Student: How does an antibody grip a mostly helical surface where hydrophobic side chains lie among charged and polar ones? The target is a metal-sensitive transcriptional regulator from Bacillota.

Its sequence is: MNTDKKKMINRLKRAEGQLRGIQKMIEEDQECIDIVTQLSAVRSSINSMMGMVIAQKVQDCITHPSENPEEQEARLAQAINLIIKK

The starting antibody Fv is: VH: QVQLVQSGAEVKKPGASVKVSCKASGYTFTDFPINWMRQAPGQGLEWMGWINPYNGKTTYADKFQGRVTFTLDTSISTAYMELSRLRSDDTAVYYCARWPTVTPDEQRQYWGQGTLVTVSS VL: DVVMTQSPLSLPVTLGQPASISCRSSQSEKDKNKLSVLHWYLQKPGQSPQLLIYLTVFRLSGVPDRFSGSGSGTDFTLKISRVEAEDVGVYYCMQLLGRRATFGQGTKLEIK

Modelled complex:
């Protein structure tokens, strides 16, 4: 398994564990603010993973250009704009 | 871990050339482009260009086209930058850096420690 | 090569106050289909530059959440919600456009 894939999967597994913990907090009727705090931590982790996935793809396109790099890069630019939209 | 180690400081006269080395370790050298930047004393960063160790392709910033050459020795994971016809305004710290993109392993951007090149008459 | 224009070039700020730095690309219509990414760097006094924000909006691991980036097209902004003493240094935007990089001139942030 690719080392980078392993690291990303491990980050996802940690997020899964956090989500299971939040399920338990809800079942136990823990305070709203505590639940939102944990959800916010998961959201931040997922957002960080999205940035890493995109950054890796940008590097791959630059290092290993396809036969038509302009078309591939234009598609990637469109995807990036959707992610950073306001 | 990932390291980029540059050659030592140099003092040159106008008209000479300088060749700075950048030895990479801790990763697969051909997987990442090597960028070259410089910073004159009290001035901002300038990108000089990059070389792709995967295919040897080079890109030079317009300002340096015709004066700078990037080369590689992949057998020792080393990149080189040579700047010719030096002028006093080429006095700067020169940096190599692995392409400025974050990878999934969350490691920091990797810059060499810098090489001071002084051009004086 | 494009020109990245930063504003302001000098930014004195009172501790605890917000700061805002803008960066504009000179790219034109001919560049519209090129891959464009924008990064922000901080060079603290006596140090090498370090990446803060990549892909316009994403903080590098360990960068405080008081830093935020925004923008699109040709106009980009870095904001610090509350300036701290450790934020002193020179901030650079850098645009990668069509596999070519350009740094802005830098913005020197200092405490008033």
């Amino acid at each position: 398994m690719n080392t980078d894939k392993k690291k990303m999967i491990n980050r996802l597994k940690r997020a899964e564990g956090q989500l299971r913990g939040i399920q338990k907090m809800i079942e136990e009727d823990q305070e709203c603010i505590d639940i939102v705090t944990q959800l916010s931590a998961v959201r931040s982790s997922i957002n960080s993973m999205m940035g890493m996935v995109i950054a890796q793809k940008v590097q791959d396109c630059i290092t290993h250009p396809s036969e038509n790099p302009e078309e591939q890069e234009a598609r990637l630019a469109q995807a990036i704009n959707l992610i950073i939209k306001k | 871990q990932v390291q980029l180690v540059q050659s030592g400081a140099e003092v040159k006269k106008p008209g000479a050339s300088v060749k700075v080395s950048c030895k990479a370790s801790g990763y697969t050298f051909t997987d990442f482009p090597i960028n070259w930047m410089r910073q004159a004393p009290g001035q901002g960063l300038e990108w000089m260009g990059w070389i792709n160790p995967y295919n040897g392709k080079t890109t030079y910033a317009d300002k340096f086209q015709g004066r700078v050459t990037f080369t590689l020795d992949t057998s020792i994971s080393t990149a080189y930058m040579e700047l010719s016809r030096l002028r006093s305004d080429d006095t700067a710290v020169y940096y190599c850096a692995r392409w400025p993109t974050v990878t999934p392993d969350e490691q920091r951007q990797y810059w060499g420690q810098g090489t001071l090149v002084t051009v004086s008459s | 090569d494009v020109v990245m224009t930063q504003s302001p070039l000098s930014l004195p700020v009172t501790l605890g106050q917000p700061a805002s730095i803008s960066c504009r690309s000179s790219q034109s219509e001919k560049d519209k289909n090129k891959l464009s990414v924008l990064h922000w760097y901080l060079q603290k006094p006596g140090q090498s530059p370090q990446l803060l924000i990549y892909l316009t909006v994403f903080r590098l691991s360990g960068v405080p959440d008081r830093f935020s980036g925004s923008g699109s097209g040709t106009d980009f902004t870095l904001k610090i919600s509350r300036v701290e003493a450790e934020d002193v240094g020179v901030y650079y935007c850098m645009q990668l456009l069509g596999r070519r990089a350009t740094f802005g001139q830098g913005t020197k942030l200092e405490i008033k």

Tutor: Every structure and outcome here is a model's prediction, plausible but untested by experiment. HC and LC mark the antibody's heavy and light chains, and numbering is sequential along each chain.

Student: What comes of T to W at HC position 101 with Y to Q at LC position 54?

Tutor: The variant ranks lower than the parent sequence, our running best. HC T101 in CDR-H3 rests against target Q59, whereas tryptophan only grazes target I62. Framework residue LC Y54 covers target G51 and A55, which glutamine hardly reaches. Either loss could matter.

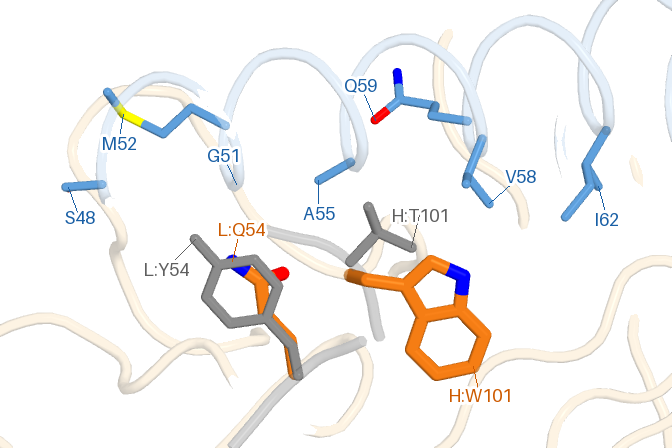
Q at LC 54 and W at HC 101 near target G51, A55 and Q59, with old side chains gray, new ones orange and target residues blue. Throughout, dashed lines are the polar contacts of just the one model drawn; only those that persist from model to model count as bonds in the text.

Student: And P to L at HC position 33 with N to S at HC position 55?

Tutor: The pair is predicted to be neutral, so the parent sequence stays. Leucine in CDR-H1 meets target I62 and T63 more fully than proline, while serine in CDR-H2 loses a faint contact with target P65.

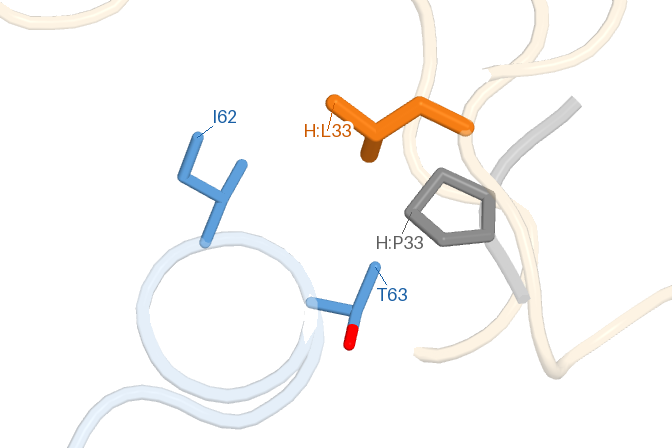
P to L at HC position 33, beside target I62 and T63.

Student: Suppose P to L at HC position 33 comes with V to F at LC position 37.

Tutor: That is a large predicted loss, and the model cannot place the antibody reliably. LC V37 in CDR-L1 lightly touches target V58 and I80. Since the leucine is tolerated in the previous variant, I suspect phenylalanine is too bulky here.

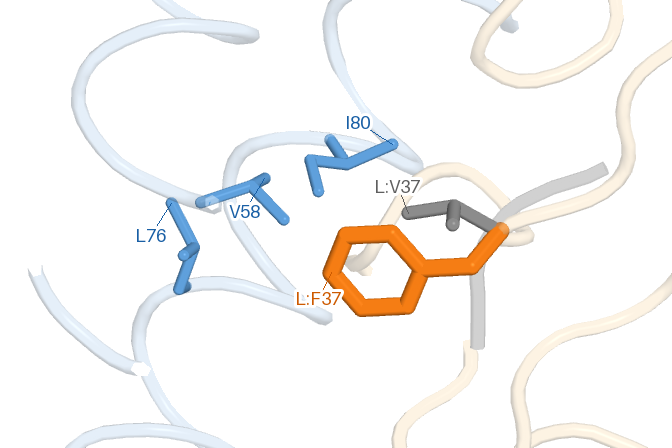
V to F at LC position 37, overlaid on the parent pose near target V58, L76 and I80.

Student: What about Y to R at HC position 54 and L to Q at LC position 96?

Tutor: It ranks far lower, with no dependable binding arrangement. In the parent sequence, HC Y54 lies against target H64, and LC L96 brushes target I62. Both replacements are more polar, which may suit those surfaces poorly.

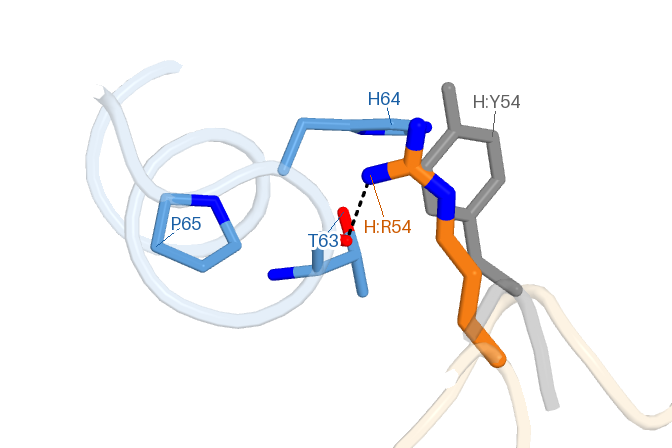
Y to R at HC position 54, by target T63, H64 and P65.

Student: How does P to L at HC position 33 fare with V to W at HC position 102?

Tutor: The ranking is about unchanged, and neither edit is kept. Leucine again meets target I62 and T63, while tryptophan trades valine's contact with target M52 for A55. HC D105 gains a salt bridge to target R11, but HC W99 leaves target I62, so gains and losses may cancel.

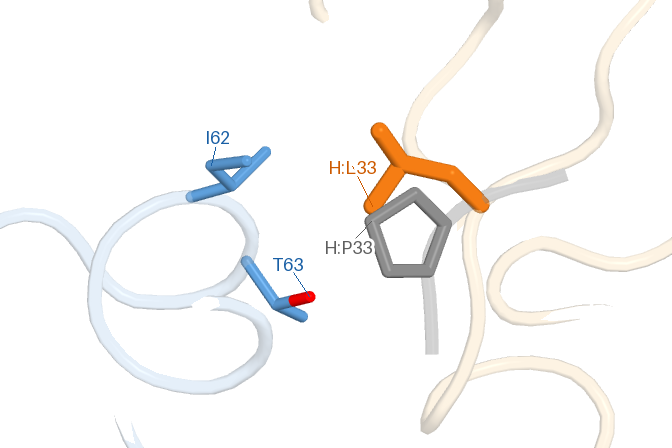
P to L at HC position 33, with target I62 and T63.

Student: Take V to K at LC position 37 with Y to F at LC position 54.

Tutor: By the model, this variant is far less likely to bind, and its placement is uncertain. Lysine would bring a charge near hydrophobic target V58 and I80, a plausible cost, while the ring over target G51 and A55 loses its hydroxyl.

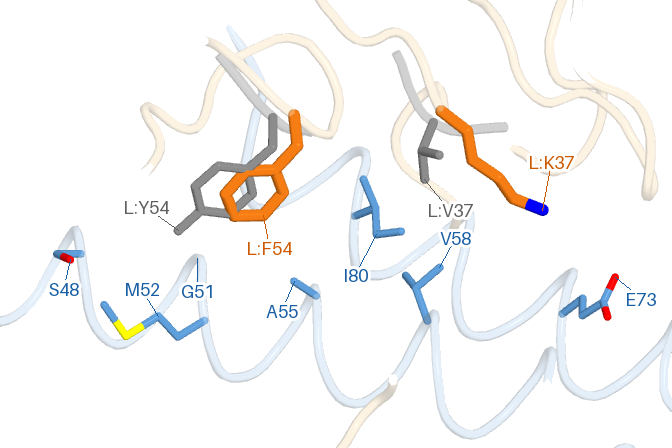
K at LC 37 and F at LC 54, overlaid on the parent pose near target G51, A55, V58 and I80.

Student: And Y to F at LC position 54 with D to M at HC position 31?

Tutor: That is predicted to be deleterious. Phenylalanine still covers target G51 and A55, and methionine makes a backbone hydrogen bond to target T63, which aspartate only skims. These contacts don't explain the loss, but its smaller size suggests lysine does much of the previous variant's damage.

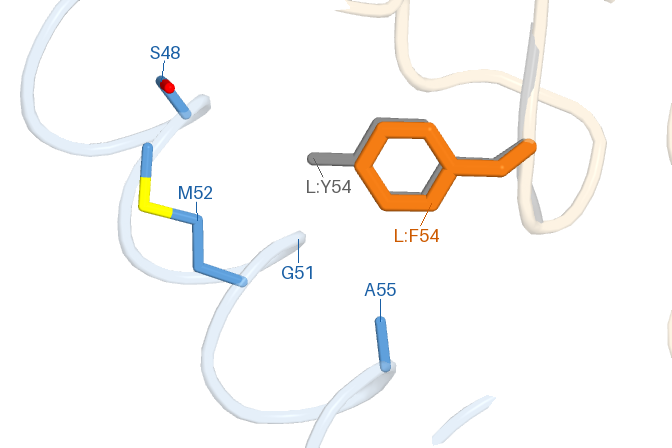
Y to F at LC position 54, near target G51, M52 and A55.

Student: What of D to L at HC position 31 with R to K at LC position 99?

Tutor: A large predicted loss follows, without a trustworthy structure. LC R99 in CDR-L3 hydrogen bonds to the backbone of target C61 and I62 and forms a salt bridge with target E73. Lysine keeps the charge, so shape may matter more, though the HC edit could also be responsible.

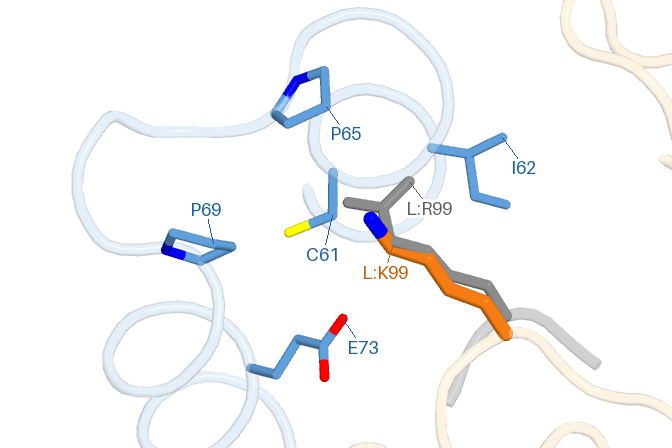
R to K at LC position 99, near target C61, I62 and E73.

Student: How about V to I at LC position 57 and R to F at LC position 99?

Tutor: This ranks higher and becomes the parent sequence. Isoleucine in CDR-L2 keeps valine's contact with target I84. Phenylalanine gives up arginine's polar bonds and nestles against target V58, C61, I62 and E73, while LC L35 gains a backbone hydrogen bond to target E73. A ring probably suits this largely nonpolar patch, although neither edit appears alone.

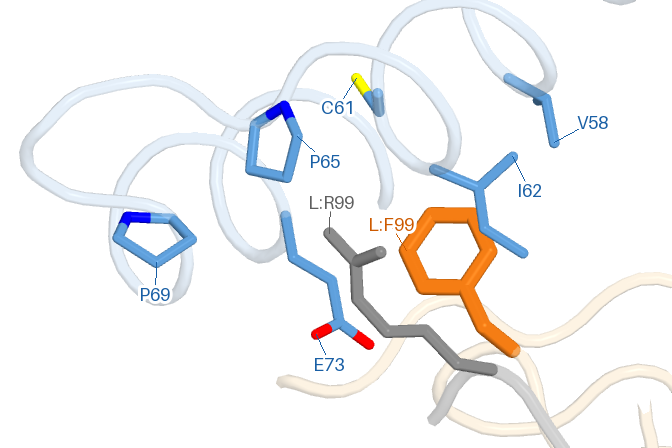
R to F at LC position 99, among target V58, C61, I62 and E73.

Student: What happens with Y to L at LC position 54 and L to N at LC position 55?

Tutor: The pair is predicted to be strongly deleterious, leaving no reliable pose. LC Y54 and L55 together cover target G51, I54 and A55. Removing the ring and adding an amide probably spoils that nonpolar fit.

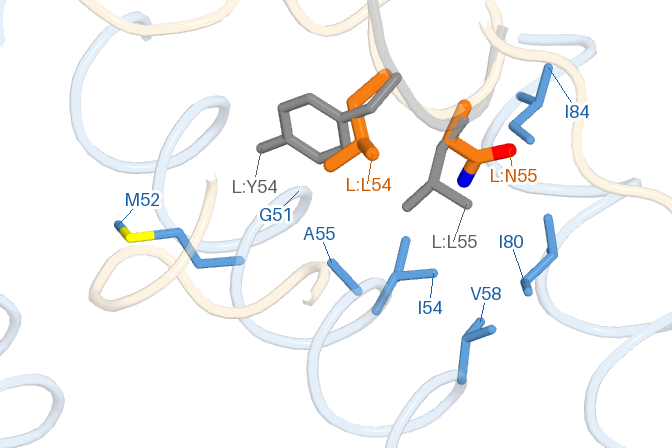
L at LC 54 and N at LC 55, overlaid on the parent pose near target G51, I54 and A55.

Student: And L to I at LC position 35 with S to N at LC position 36?

Tutor: It is a predicted gain, and both CDR-L1 edits are carried forward. Isoleucine retains leucine's contacts with target E73, L76 and A77 but drops V58. Asparagine just reaches target N81 and I84, where serine has no stable contact. Such small differences leave the cause unclear.

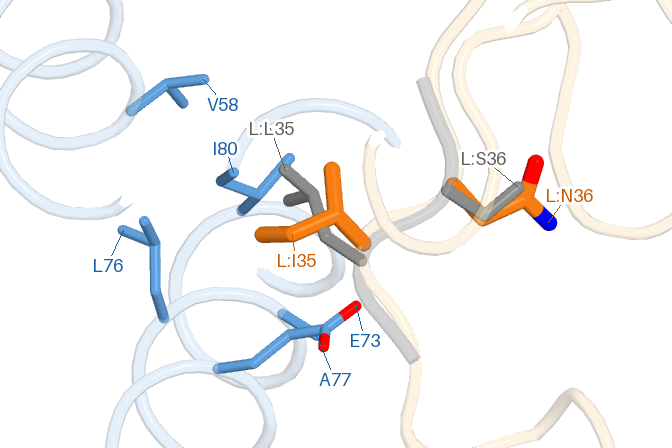
I at LC 35 and N at LC 36, with target E73, L76 and A77.

Student: Consider P to Q at HC position 100 with F to M at LC position 58.

Tutor: That ranks far lower. Glutamine, like proline, only grazes target Q59. LC F58 spans target N47, M50, G51 and I54, whereas methionine keeps just N47 and G51. Losing the broad ring may be the cost, despite added LC contacts with target I80.

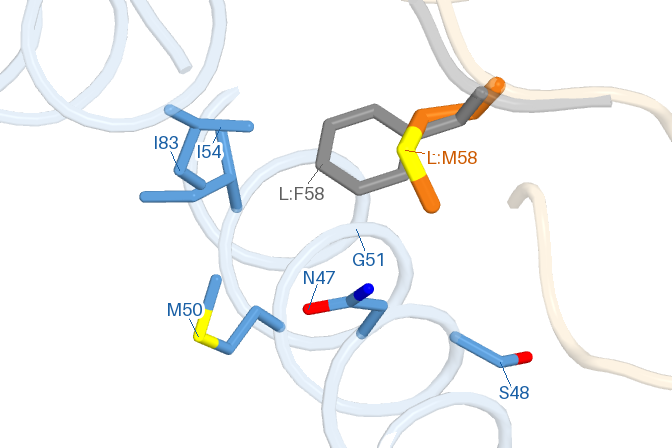
F to M at LC position 58, near target N47, M50, G51 and I54.

Student: What about V to W at LC position 37 with L to S at LC position 55?

Tutor: Binding is much less likely, by the model, which settles on no clear pose. Tryptophan may crowd the space beside target I80, and serine probably cannot replace leucine against target I54 and A55.

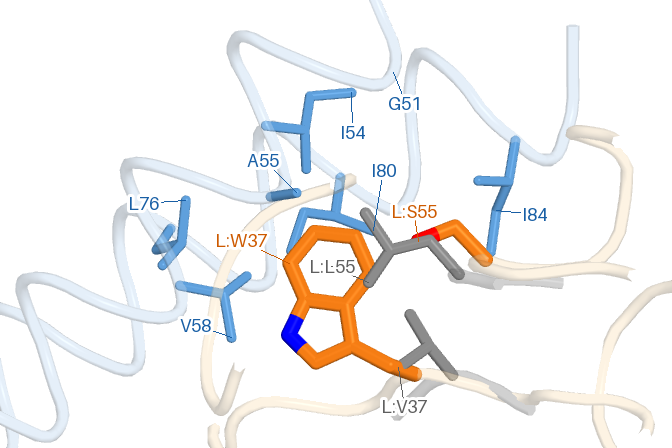
W at LC 37 and S at LC 55, overlaid on the parent pose near target I54, A55 and I80.

Student: And P to L at HC position 100 with A to L at LC position 101?

Tutor: These are predicted to be beneficial and join the parent sequence. HC 100 still only skims target Q59, and LC 101 has no lasting target contact before or after. Elsewhere, HC T103 gains contact with target Q56, and LC I35 with target I80, so the effect may be indirect, through loop shape.

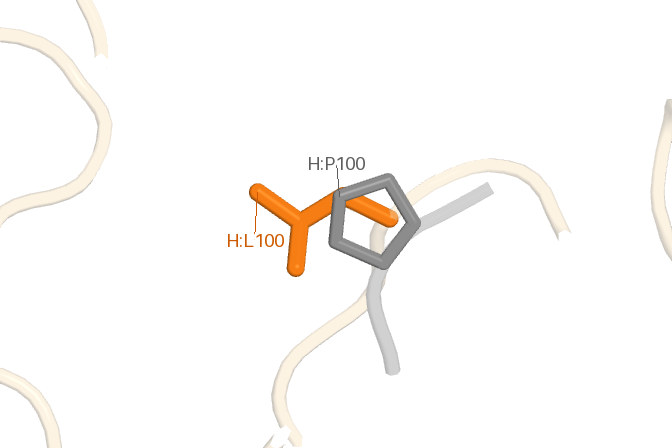
P to L at HC position 100, with no target residue near enough to draw.

Student: How do D to Y at HC position 105 and F to N at LC position 58 fare?

Tutor: They bring a large predicted loss, and no convincing complex. The edits remove both the carboxylate paired with target K7 and the ring over target G51 and its neighbors. Either could account for it.

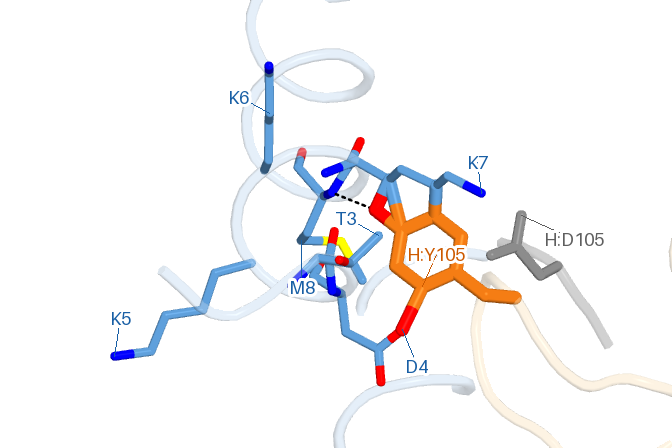
D to Y at HC position 105, near target D4, K7 and M8.

Student: What about N to L at HC position 52 with T to L at HC position 101?

Tutor: The variant ranks lower. HC L52 touches target I62 but lacks asparagine's hydrogen bonds to the backbone of target I62 and T63. HC L101 presses on target V58 and Q59, replacing threonine's light contacts, yet HC V102 loses target A55 and HC Y54 loses target H64. The added bulk may displace neighbors.

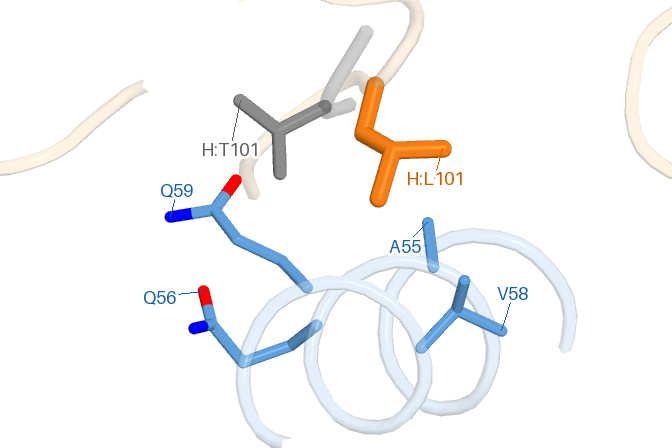
T to L at HC position 101, by target A55, Q56, V58 and Q59.

Student: And N to L at HC position 52 with V to I at HC position 102?

Tutor: That is predicted to be neutral, so the parent sequence stands. Leucine again swaps hydrogen bonds for packing, and isoleucine keeps target M52 but loses valine's contacts with A55 and Q56. Those hydrogen bonds seem dispensable, which casts suspicion on HC L101 in the previous variant.

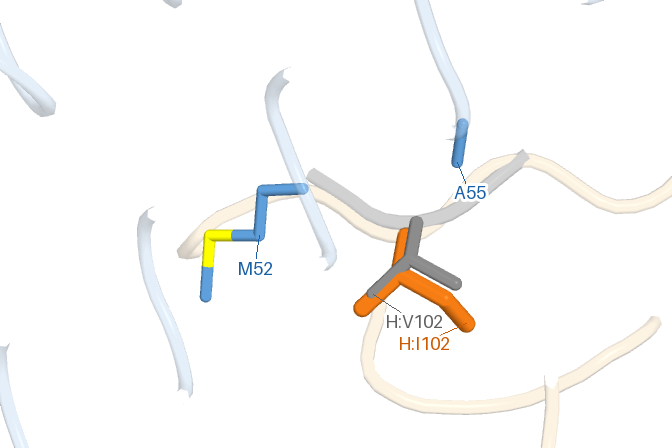
V to I at HC position 102, beside target M52 and A55.

Student: Which design is best overall?

Tutor: The one carrying HC L100 with LC I35, N36, I57, F99 and L101. It ranks far higher than the start, and its interface is confidently predicted.

Its sequence is: VH: QVQLVQSGAEVKKPGASVKVSCKASGYTFTDFPINWMRQAPGQGLEWMGWINPYNGKTTYADKFQGRVTFTLDTSISTAYMELSRLRSDDTAVYYCARWLTVTPDEQRQYWGQGTLVTVSS VL: DVVMTQSPLSLPVTLGQPASISCRSSQSEKDKNKINVLHWYLQKPGQSPQLLIYLTIFRLSGVPDRFSGSGSGTDFTLKISRVEAEDVGVYYCMQLLGFRLTFGQGTKLEIK

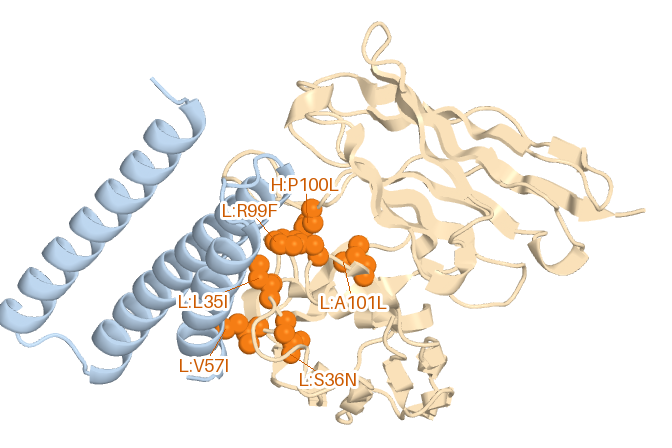
The whole final complex, with the target pale blue, the binder pale orange and side chains that differ from the start as orange spheres.

Student: So what does this target want from a binder?

Tutor: The predictions favor nonpolar cover for its helical surface: aromatic LC Y54 and F58 over target G51, LC L55 against target I54 and A55, LC I35 by target L76 and A77, and LC I57 on target I84. Around target I62 they favor rings, namely LC F99 with HC W50 and W99. The best design also keeps HC Y54 on target H64 and acidic HC D105 beside target K7.

Because the edits come in pairs, individual preferences remain inferences. Still, the predictions argue against bulky or charged residues at LC 37, small polar ones at LC 55, larger ones at HC 101, and removing the rings at LC 54 and 58.